Designing a nanobody against an Aha1-like domain

Our starting design is a nanobody that sits against its target, Activator of Hsp90 ATPase homologue 1/2-like C-terminal domain-containing protein, mainly through its CDR3 loop.

Target: MAKIKVEPGKLEILVEREFEAPRELVFKALTHPELYAQWVGPRGFSTTIETFEPRNGGFWRFIQKDQEDNEFVFHGVYHEVSPERIISTFEFEGLPEPGHVLLDTLKLKELPGNRTKLTDQSVFQSVEDRDGMMQSGMEQGIDESYERLDELLEKLKK

Starting design: QVQLQESGGGLVQPGSSLRLSCAASGFTFSDYSMHWVRQAPGKGPEWVSIIRKDGTTTNYATSVKGRFSISRDNPSKTLYLQMNSLRPEDSAVYYCARGGWFAIIGLFFNNDSDYRGQGTQVTVSS

This is the structural model for those sequences.
């Protein structure tokens, strides 16, 4: 289960999750498009990777479809990609006004027993945007995505 | 618990007017931007309008600009949509939504009604 911290009046959402896999494997699942597409997003959604350049200065863009074939498109830019830290932007393209971007800082820490601690800080341009993301069903979507990642990591360890 | 309850829909003829209301509770209404979103049968959700918390900064989808007017009354915690010159393509269930632009994502991604009410049906037919 992910731990999610949202303090009133702050611009950030903090997420922590532990995984039963070594950091190299978690990092691979975050940076290889054929793996990323298998776990990202809520259950019942499919993900198509259009662009995926997980390197300093690279671009990413993916399309998610729900069970009714509604399309949801996201893109961003990687500022830093390393085994211990990924810094990137995130924008949902379906909004009628562009430029609602968040800055995402994801860190991976090795834990004893070939385990990994993931921490993810999302910083929003306004408290209203941050609170709106929380209202979007983000908590359930995060938990479902990370459960799919658990399942993928178990397959990869075999 | 955030609650939003839409009302004021109905069956009307083309060219008619309707005024929708959204009653809000469970949060400090005056601290949030509010949106109207609509969904026609068999189609995805469509954003209609936003009003910022100051009550004066508004914007509209191109399809309704000049015909629809969003307003709010912060003391009564109520959001309004005045719809004039209604057309058959305006037929949809109308929902209000609280928050910034990212709140609209929840209307698209989440079938759970925690982020919106049940909506109010507007049907425009001759």
């Amino acid at each position: 289960m992910a731990k999610i911290k949202v303090e009133p009046g702050k611009l950030e959402i903090l997420v922590e999750r532990e995984f039963e896999a070594p950091r190299e494997l978690v990092f691979k699942a975050l940076t290889h498009p054929e793996l990323y597409a298998q776990w990202v997003g809520p259950r019942g959604f499919s993900t198509t990777i259009e662009t995926f350049e997980p390197r300093n200065g690279g671009f990413w863009r993916f399309i998610q479809k729900d069970q009714e074939d509604n399309e949801f498109v996201f893109h961003g830019v990687y500022h830093e990609v390393s085994p211990e830290r990924i810094i990137s932007t995130f924008e949902f393209e379906g909004l009628p006004e562009p430029g609602h971007v968040l800055l995402d800082t994801l860190k991976l820490k090795e834990l004893p027993g070939n385990r990994t601690k993931l921490t993810d800080q999302s910083v929003f341009q306004s408290v209203e945007d941050r609170d709106g993301m929380m209202q979007s069903g983000m908590e359930q979507g995060i938990d479902e995505s990370y459960e799919r990642l658990d399942e993928l990591l178990e397959k990869l360890k075999k | 618990q955030v609650q939003l309850q839409e009302s004021g829909g109905g069956l009307v003829q083309p060219g008619s007017s309707l005024r929708l209301s959204c009653a809000a509770s469970g949060f400090t209404f005056s601290d949030y931007s509010m949106h109207w979103v609509r969904q026609a049968p068999g189609k995805g959700p469509e954003w209609v309008s936003i009003i910022r918390k100051d009550g004066t900064t508004t914007n509209y989808a191109t399809s309704v600009k000049g015909r629809f007017s969003i307003s709010r009354d912060n003391p009564s915690k109520t959001l309004y949509l005045q719809m004039n010159s209604l057309r058959p393509e305006d037929s949809a269930v109308y929902y209000c939504a609280r928050g910034g632009w990212f709140a609209i994502i929840g209307l698209f991604f989440n079938n759970d009604s925690d982020y919106r009410g049940q909506g109010t049906q507007v049907t425009v037919s001759s």

Numbering runs sequentially along each chain, without an antibody scheme. The binder's W101 and F102 settle around target H100, while its I104, I105, F108 and F109 cover a hydrophobic surface formed by target L95, F92, F72, F74 and F45. Binder S33 and G100 hydrogen-bond to target E128, and binder R98 to target Q135. All structures and outcomes here come from computation rather than experiment. Each design is compared with the parent sequence, the best so far.

1. Does R98Q/Y115L tend to improve or spoil predicted binding? It seems to do neither, so the parent sequence stays. Originally R98 hydrogen-bonds to target Q135 and Y115 rests against that same glutamine. The variant cannot be placed reliably, so contacts do not explain the tie.

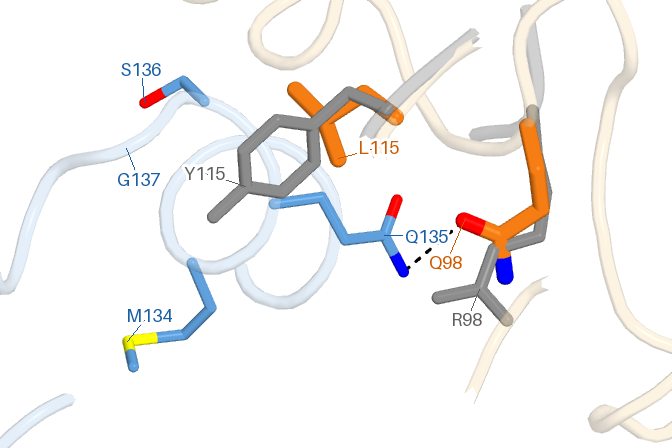
R98Q/Y115L near target Q135, with old side chains gray, new ones orange and target residues blue. Here and below, any dashes link polar atoms that lie close in one sampled model; some don't hold up in repeat predictions, and the text doesn't count them.

2. Is G106H predicted to be an improvement on the parent sequence? No, a step backward. The glycine only grazes target S136, and the histidine's position is uncertain. The loop may need glycine's small size or flexibility here.

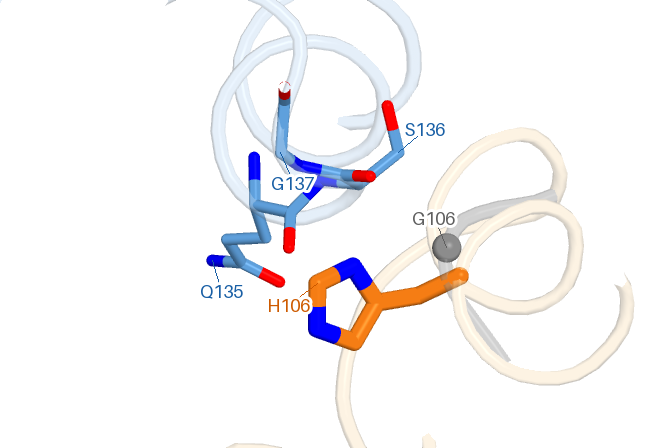
G106H beside target Q135, S136 and G137.

3. For modelled binding, is G100N an upgrade or a downgrade? A downgrade. The glycine's backbone hydrogen-bonds to the backbone of target E128. No dependable arrangement emerges for asparagine, though so close an approach may leave little room for a side chain.

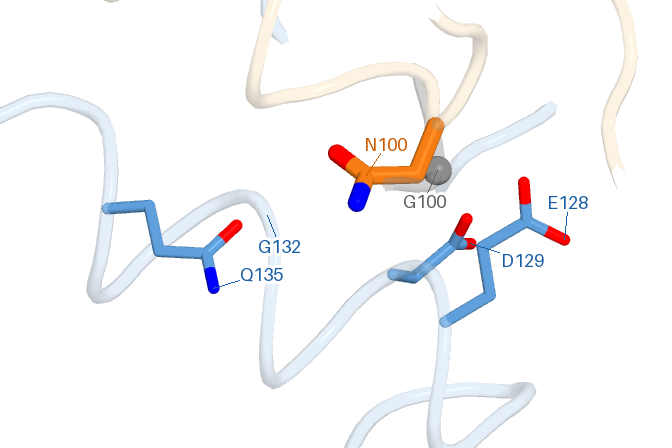
G100N beside target E128, D129 and G132.

4. What does I104L do to the predicted strength of the complex? It strengthens it, and the mutation is kept. Isoleucine touches target L95, whereas leucine also reaches P96 in the same target loop, and binder I105 gains contact with target M133. Branching farther from the backbone probably suits this surface.

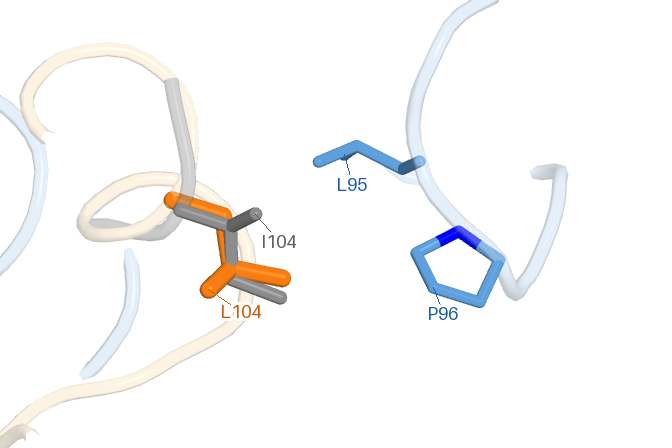
I104L against target L95 and P96.

5. Should we expect F108V/F109G to improve or spoil binding? To spoil it. In the parent sequence, F108 lies against target F72 and F92, and F109 against target F45, F72 and F74. The variant has no trustworthy placement. Uncovering this aromatic patch is a plausible cost, but we cannot blame either mutation alone.

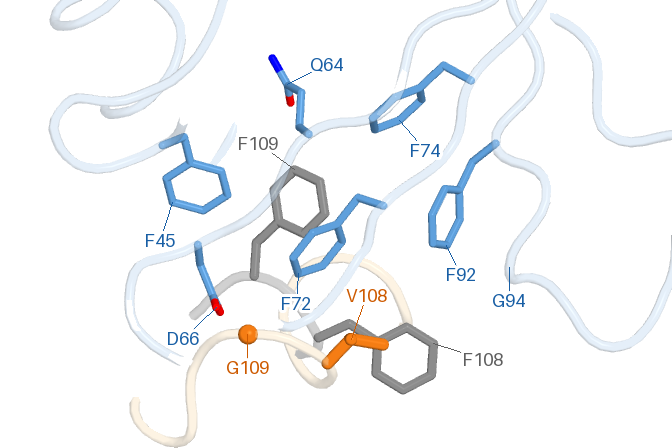
F108V/F109G among target F45, F72, F74 and F92.

6. Does D112N improve on the parent sequence in the prediction? Yes, and it carries forward. Aspartate has no lasting contact with the target, but asparagine hydrogen-bonds to the backbone of target Q135, probably because its amide can donate a hydrogen where a carboxylate cannot. Binder R98 adds a backbone hydrogen bond with that glutamine, and binder F109 reaches target P42 and Q64.

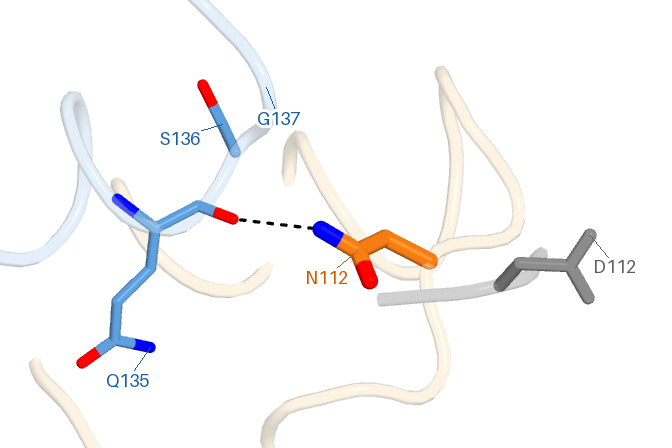
D112N near target Q135, S136 and G137.

7. Is R98N a computed upgrade or downgrade? A downgrade. Arginine hydrogen-bonds to target Q135, which asparagine, apparently too short, merely brushes. New contacts from binder Y32 to target D131 and binder W101 to target L95 do not make up the difference.

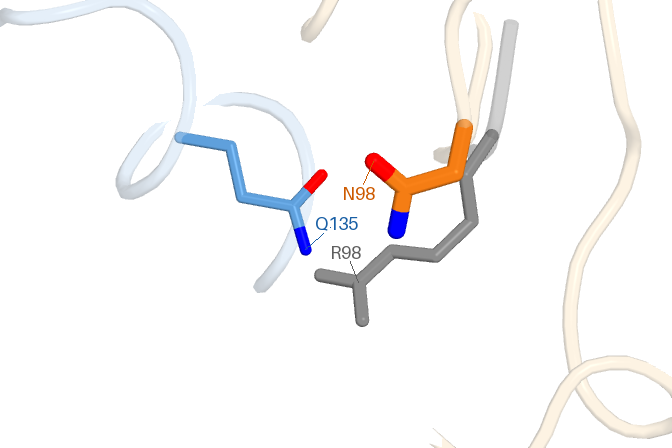
R98N beside target Q135.

8. What does F102M do to the modelled strength of the complex? It strengthens it greatly, giving a new parent sequence. Methionine touches the same target residues as phenylalanine: H100, F124, D129, G132 and M133. However, binder M102, A103 and G106 now make backbone hydrogen bonds to target S136, suggesting that the flexible side chain lets the loop settle against the helix. The gain comes despite lost hydrogen bonds from binder S33 (a backbone one) to target E128 and from binder W101 to target H100, and despite binder L104 leaving target L95.

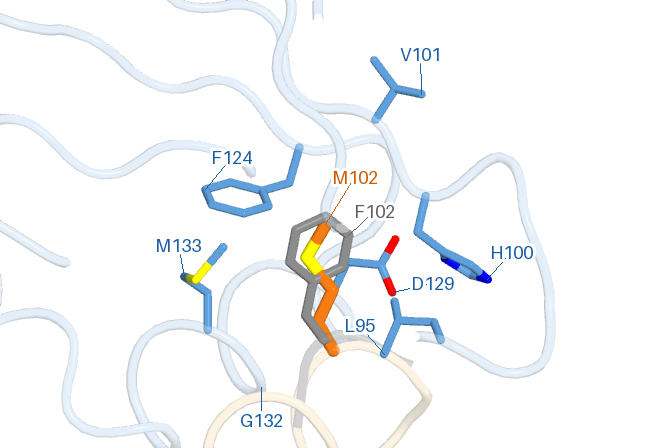
F102M among target H100, F124, D129, G132 and M133.

9. Does R52K/F109M tend to improve or spoil computed binding? It tends to improve it, and both mutations stay. In CDR2, lysine preserves arginine's salt bridge with target E128. Methionine still covers target F45, F72 and F74 but gives up P42. Such similar contacts neither explain the gain nor reveal which mutation earns it.

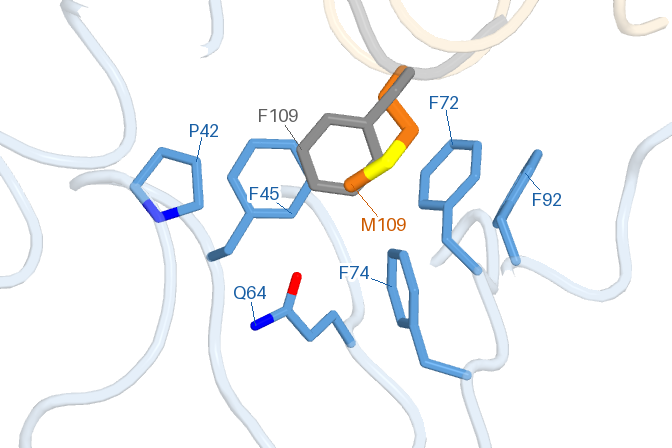
F109M among target P42, F45, F72 and F74.

10. Is the reversal M102F predicted to improve on the parent sequence? No, it is a step backward. Phenylalanine keeps methionine's contacts, including the backbone bond to target S136, and adds target M133. Earlier contacts of binder S33, W101 and L104 return, but binder K52 loses its salt bridge and W101 its hydrogen bond to target E97. The rigid ring may seat the whole binder less favorably.

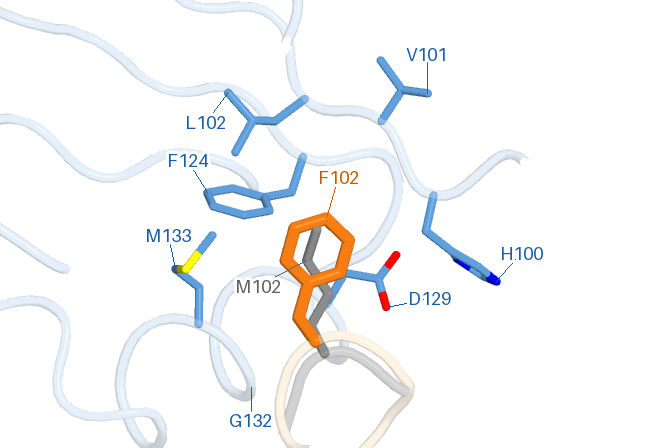
M102F among target H100, F124, D129 and M133.

11. For predicted binding, is L104I an upgrade or a downgrade? A large downgrade. The side chain shifts from target P96 to L95, and binder K52 loses its salt bridge, although binder S33, A103 and F108 gain contacts. Leucine has now won in both directions, perhaps because it reaches the proline.

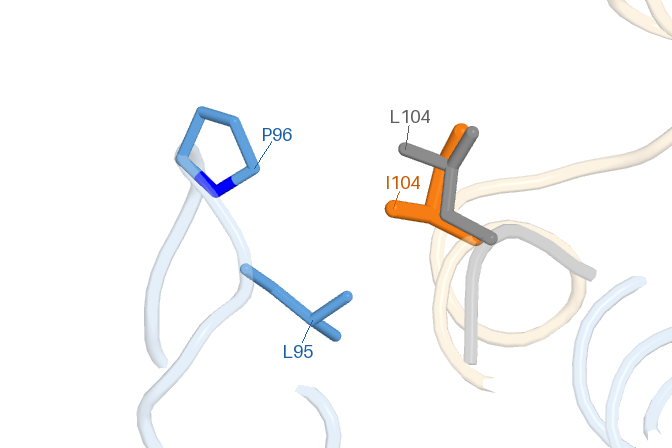
L104I against target L95 and P96.

12. What is N110F expected to do to the strength of the complex? Nothing notable, so asparagine stays. Its hydrogen bond to the backbone of target S136 gives way to packing against target P42 and F45. Binder M102 and A103 also lose their bonds to that serine, while binder A103 and M109 gain packing. Gains and losses seem to cancel.

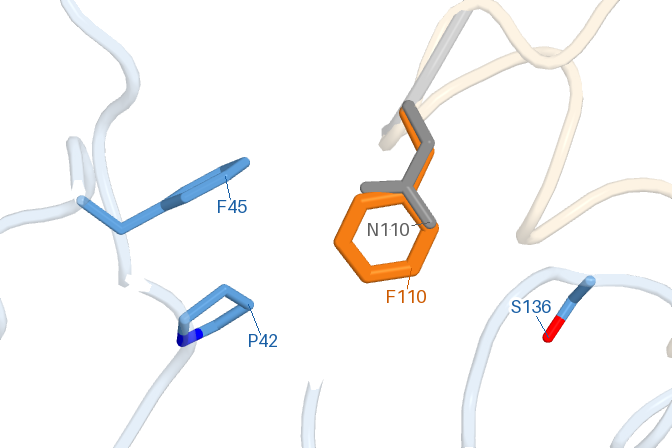
N110F near target P42, F45 and S136.

13. In the present parent sequence, does G100N improve or spoil modelled binding? It spoils it badly. Glycine hardly meets target E128, whereas asparagine presses against it and hydrogen-bonds to its backbone and to target D129. Other contacts appear too, yet binder K52 loses its salt bridge and binder R98 its bonds to target Q135. The added bulk may buy local contacts by displacing more valuable ones.

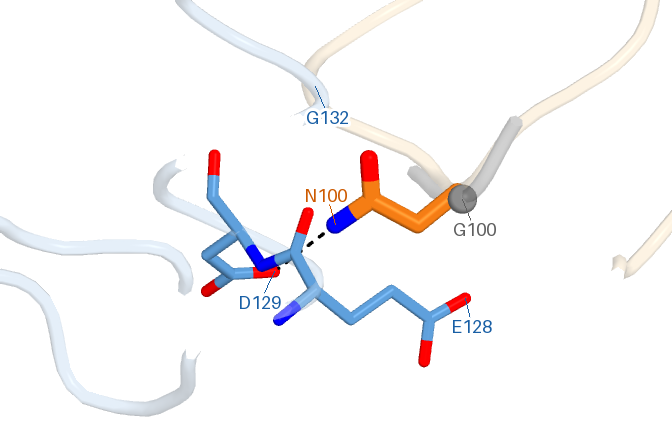
G100N beside target E128, D129 and G132.

14. Is N110H a predicted improvement on the parent sequence? No, roughly equal, and it is not kept. Like phenylalanine, histidine exchanges the bond to the backbone of target S136 for contact with target P42 and F45. Either interaction appears to serve here.

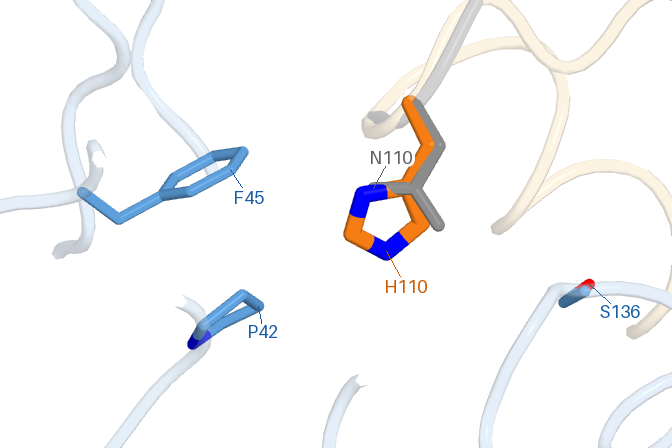
N110H near target P42, F45 and S136.

15. Should we expect an upgrade or a downgrade from A103L? A steep downgrade. Alanine's backbone bond to target S136 disappears as leucine leans on target Q135. Binder R98 loses its bonds to that glutamine and binder K52 its salt bridge, despite gains at binder S33, L104 and F108. The larger side chain probably crowds the helix.

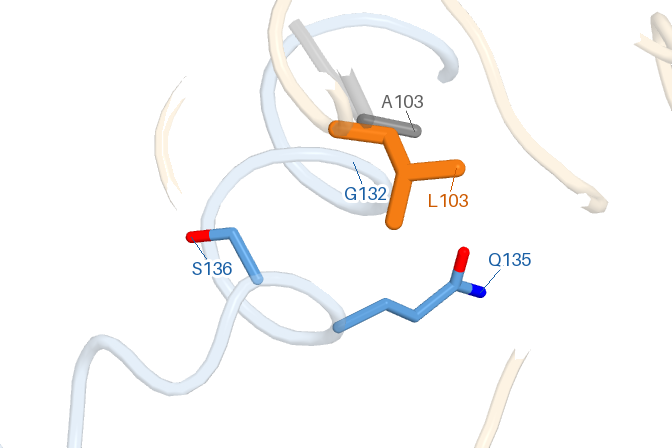
A103L beside target G132, Q135 and S136.

16. What does M102G do to the computed strength of the complex? It weakens it severely. Methionine nestles among target H100, F124, D129 and G132, while glycine only skims the site and lacks the bond to target S136. The polar links from binder K52 and R98 vanish again. Filling this hollow seems to hold the wider interface in place.

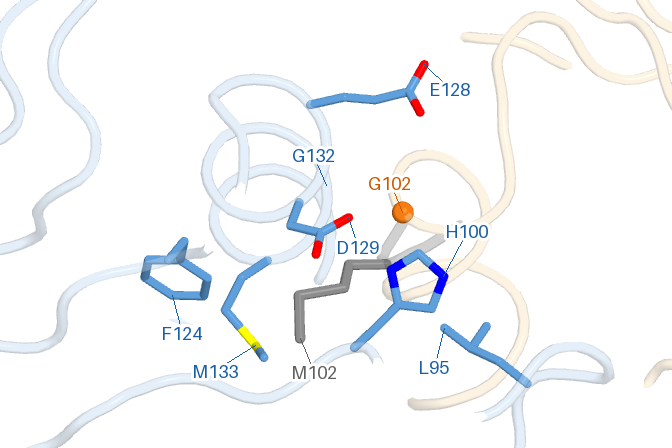
M102G among target H100, F124, D129 and G132.

The best overall is design 9, which carries R52K/F102M/I104L/F109M/D112N. It is predicted to bind far better than the starting design, with a confidently modelled interface.

Final design: QVQLQESGGGLVQPGSSLRLSCAASGFTFSDYSMHWVRQAPGKGPEWVSIIKKDGTTTNYATSVKGRFSISRDNPSKTLYLQMNSLRPEDSAVYYCARGGWMALIGLFMNNNSDYRGQGTQVTVSS

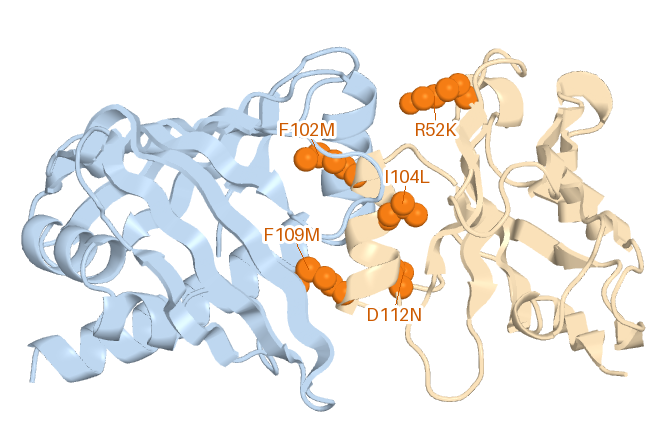
The final complex, with the target pale blue, the binder pale orange and the side chains that differ from the start as orange spheres.

So what does this target want from a binder? The predictions favor well-fitted hydrophobic side chains in CDR3: methionine at 102 beside target H100 and F124, leucine at 104 against target P96, and a substantial nonpolar residue at 109 over target F45, F72 and F74. Around these they favor polar partners for the target's helix: a positive charge at binder 52 facing target E128, binder R98 and N112 near target Q135, and loop backbone within reach of target S136. The evidence at binder 52 and 109 comes only from paired mutations, and the tie for R98Q/Y115L cautions against calling arginine essential.

Binder position 110 tolerates asparagine, histidine or phenylalanine. The predictions disfavor enlarging binder G100, A103 or G106, stripping positions 108 and 109 together, and putting glycine or phenylalanine at 102. Above all, they warn against a new local contact that costs the polar links along the helix.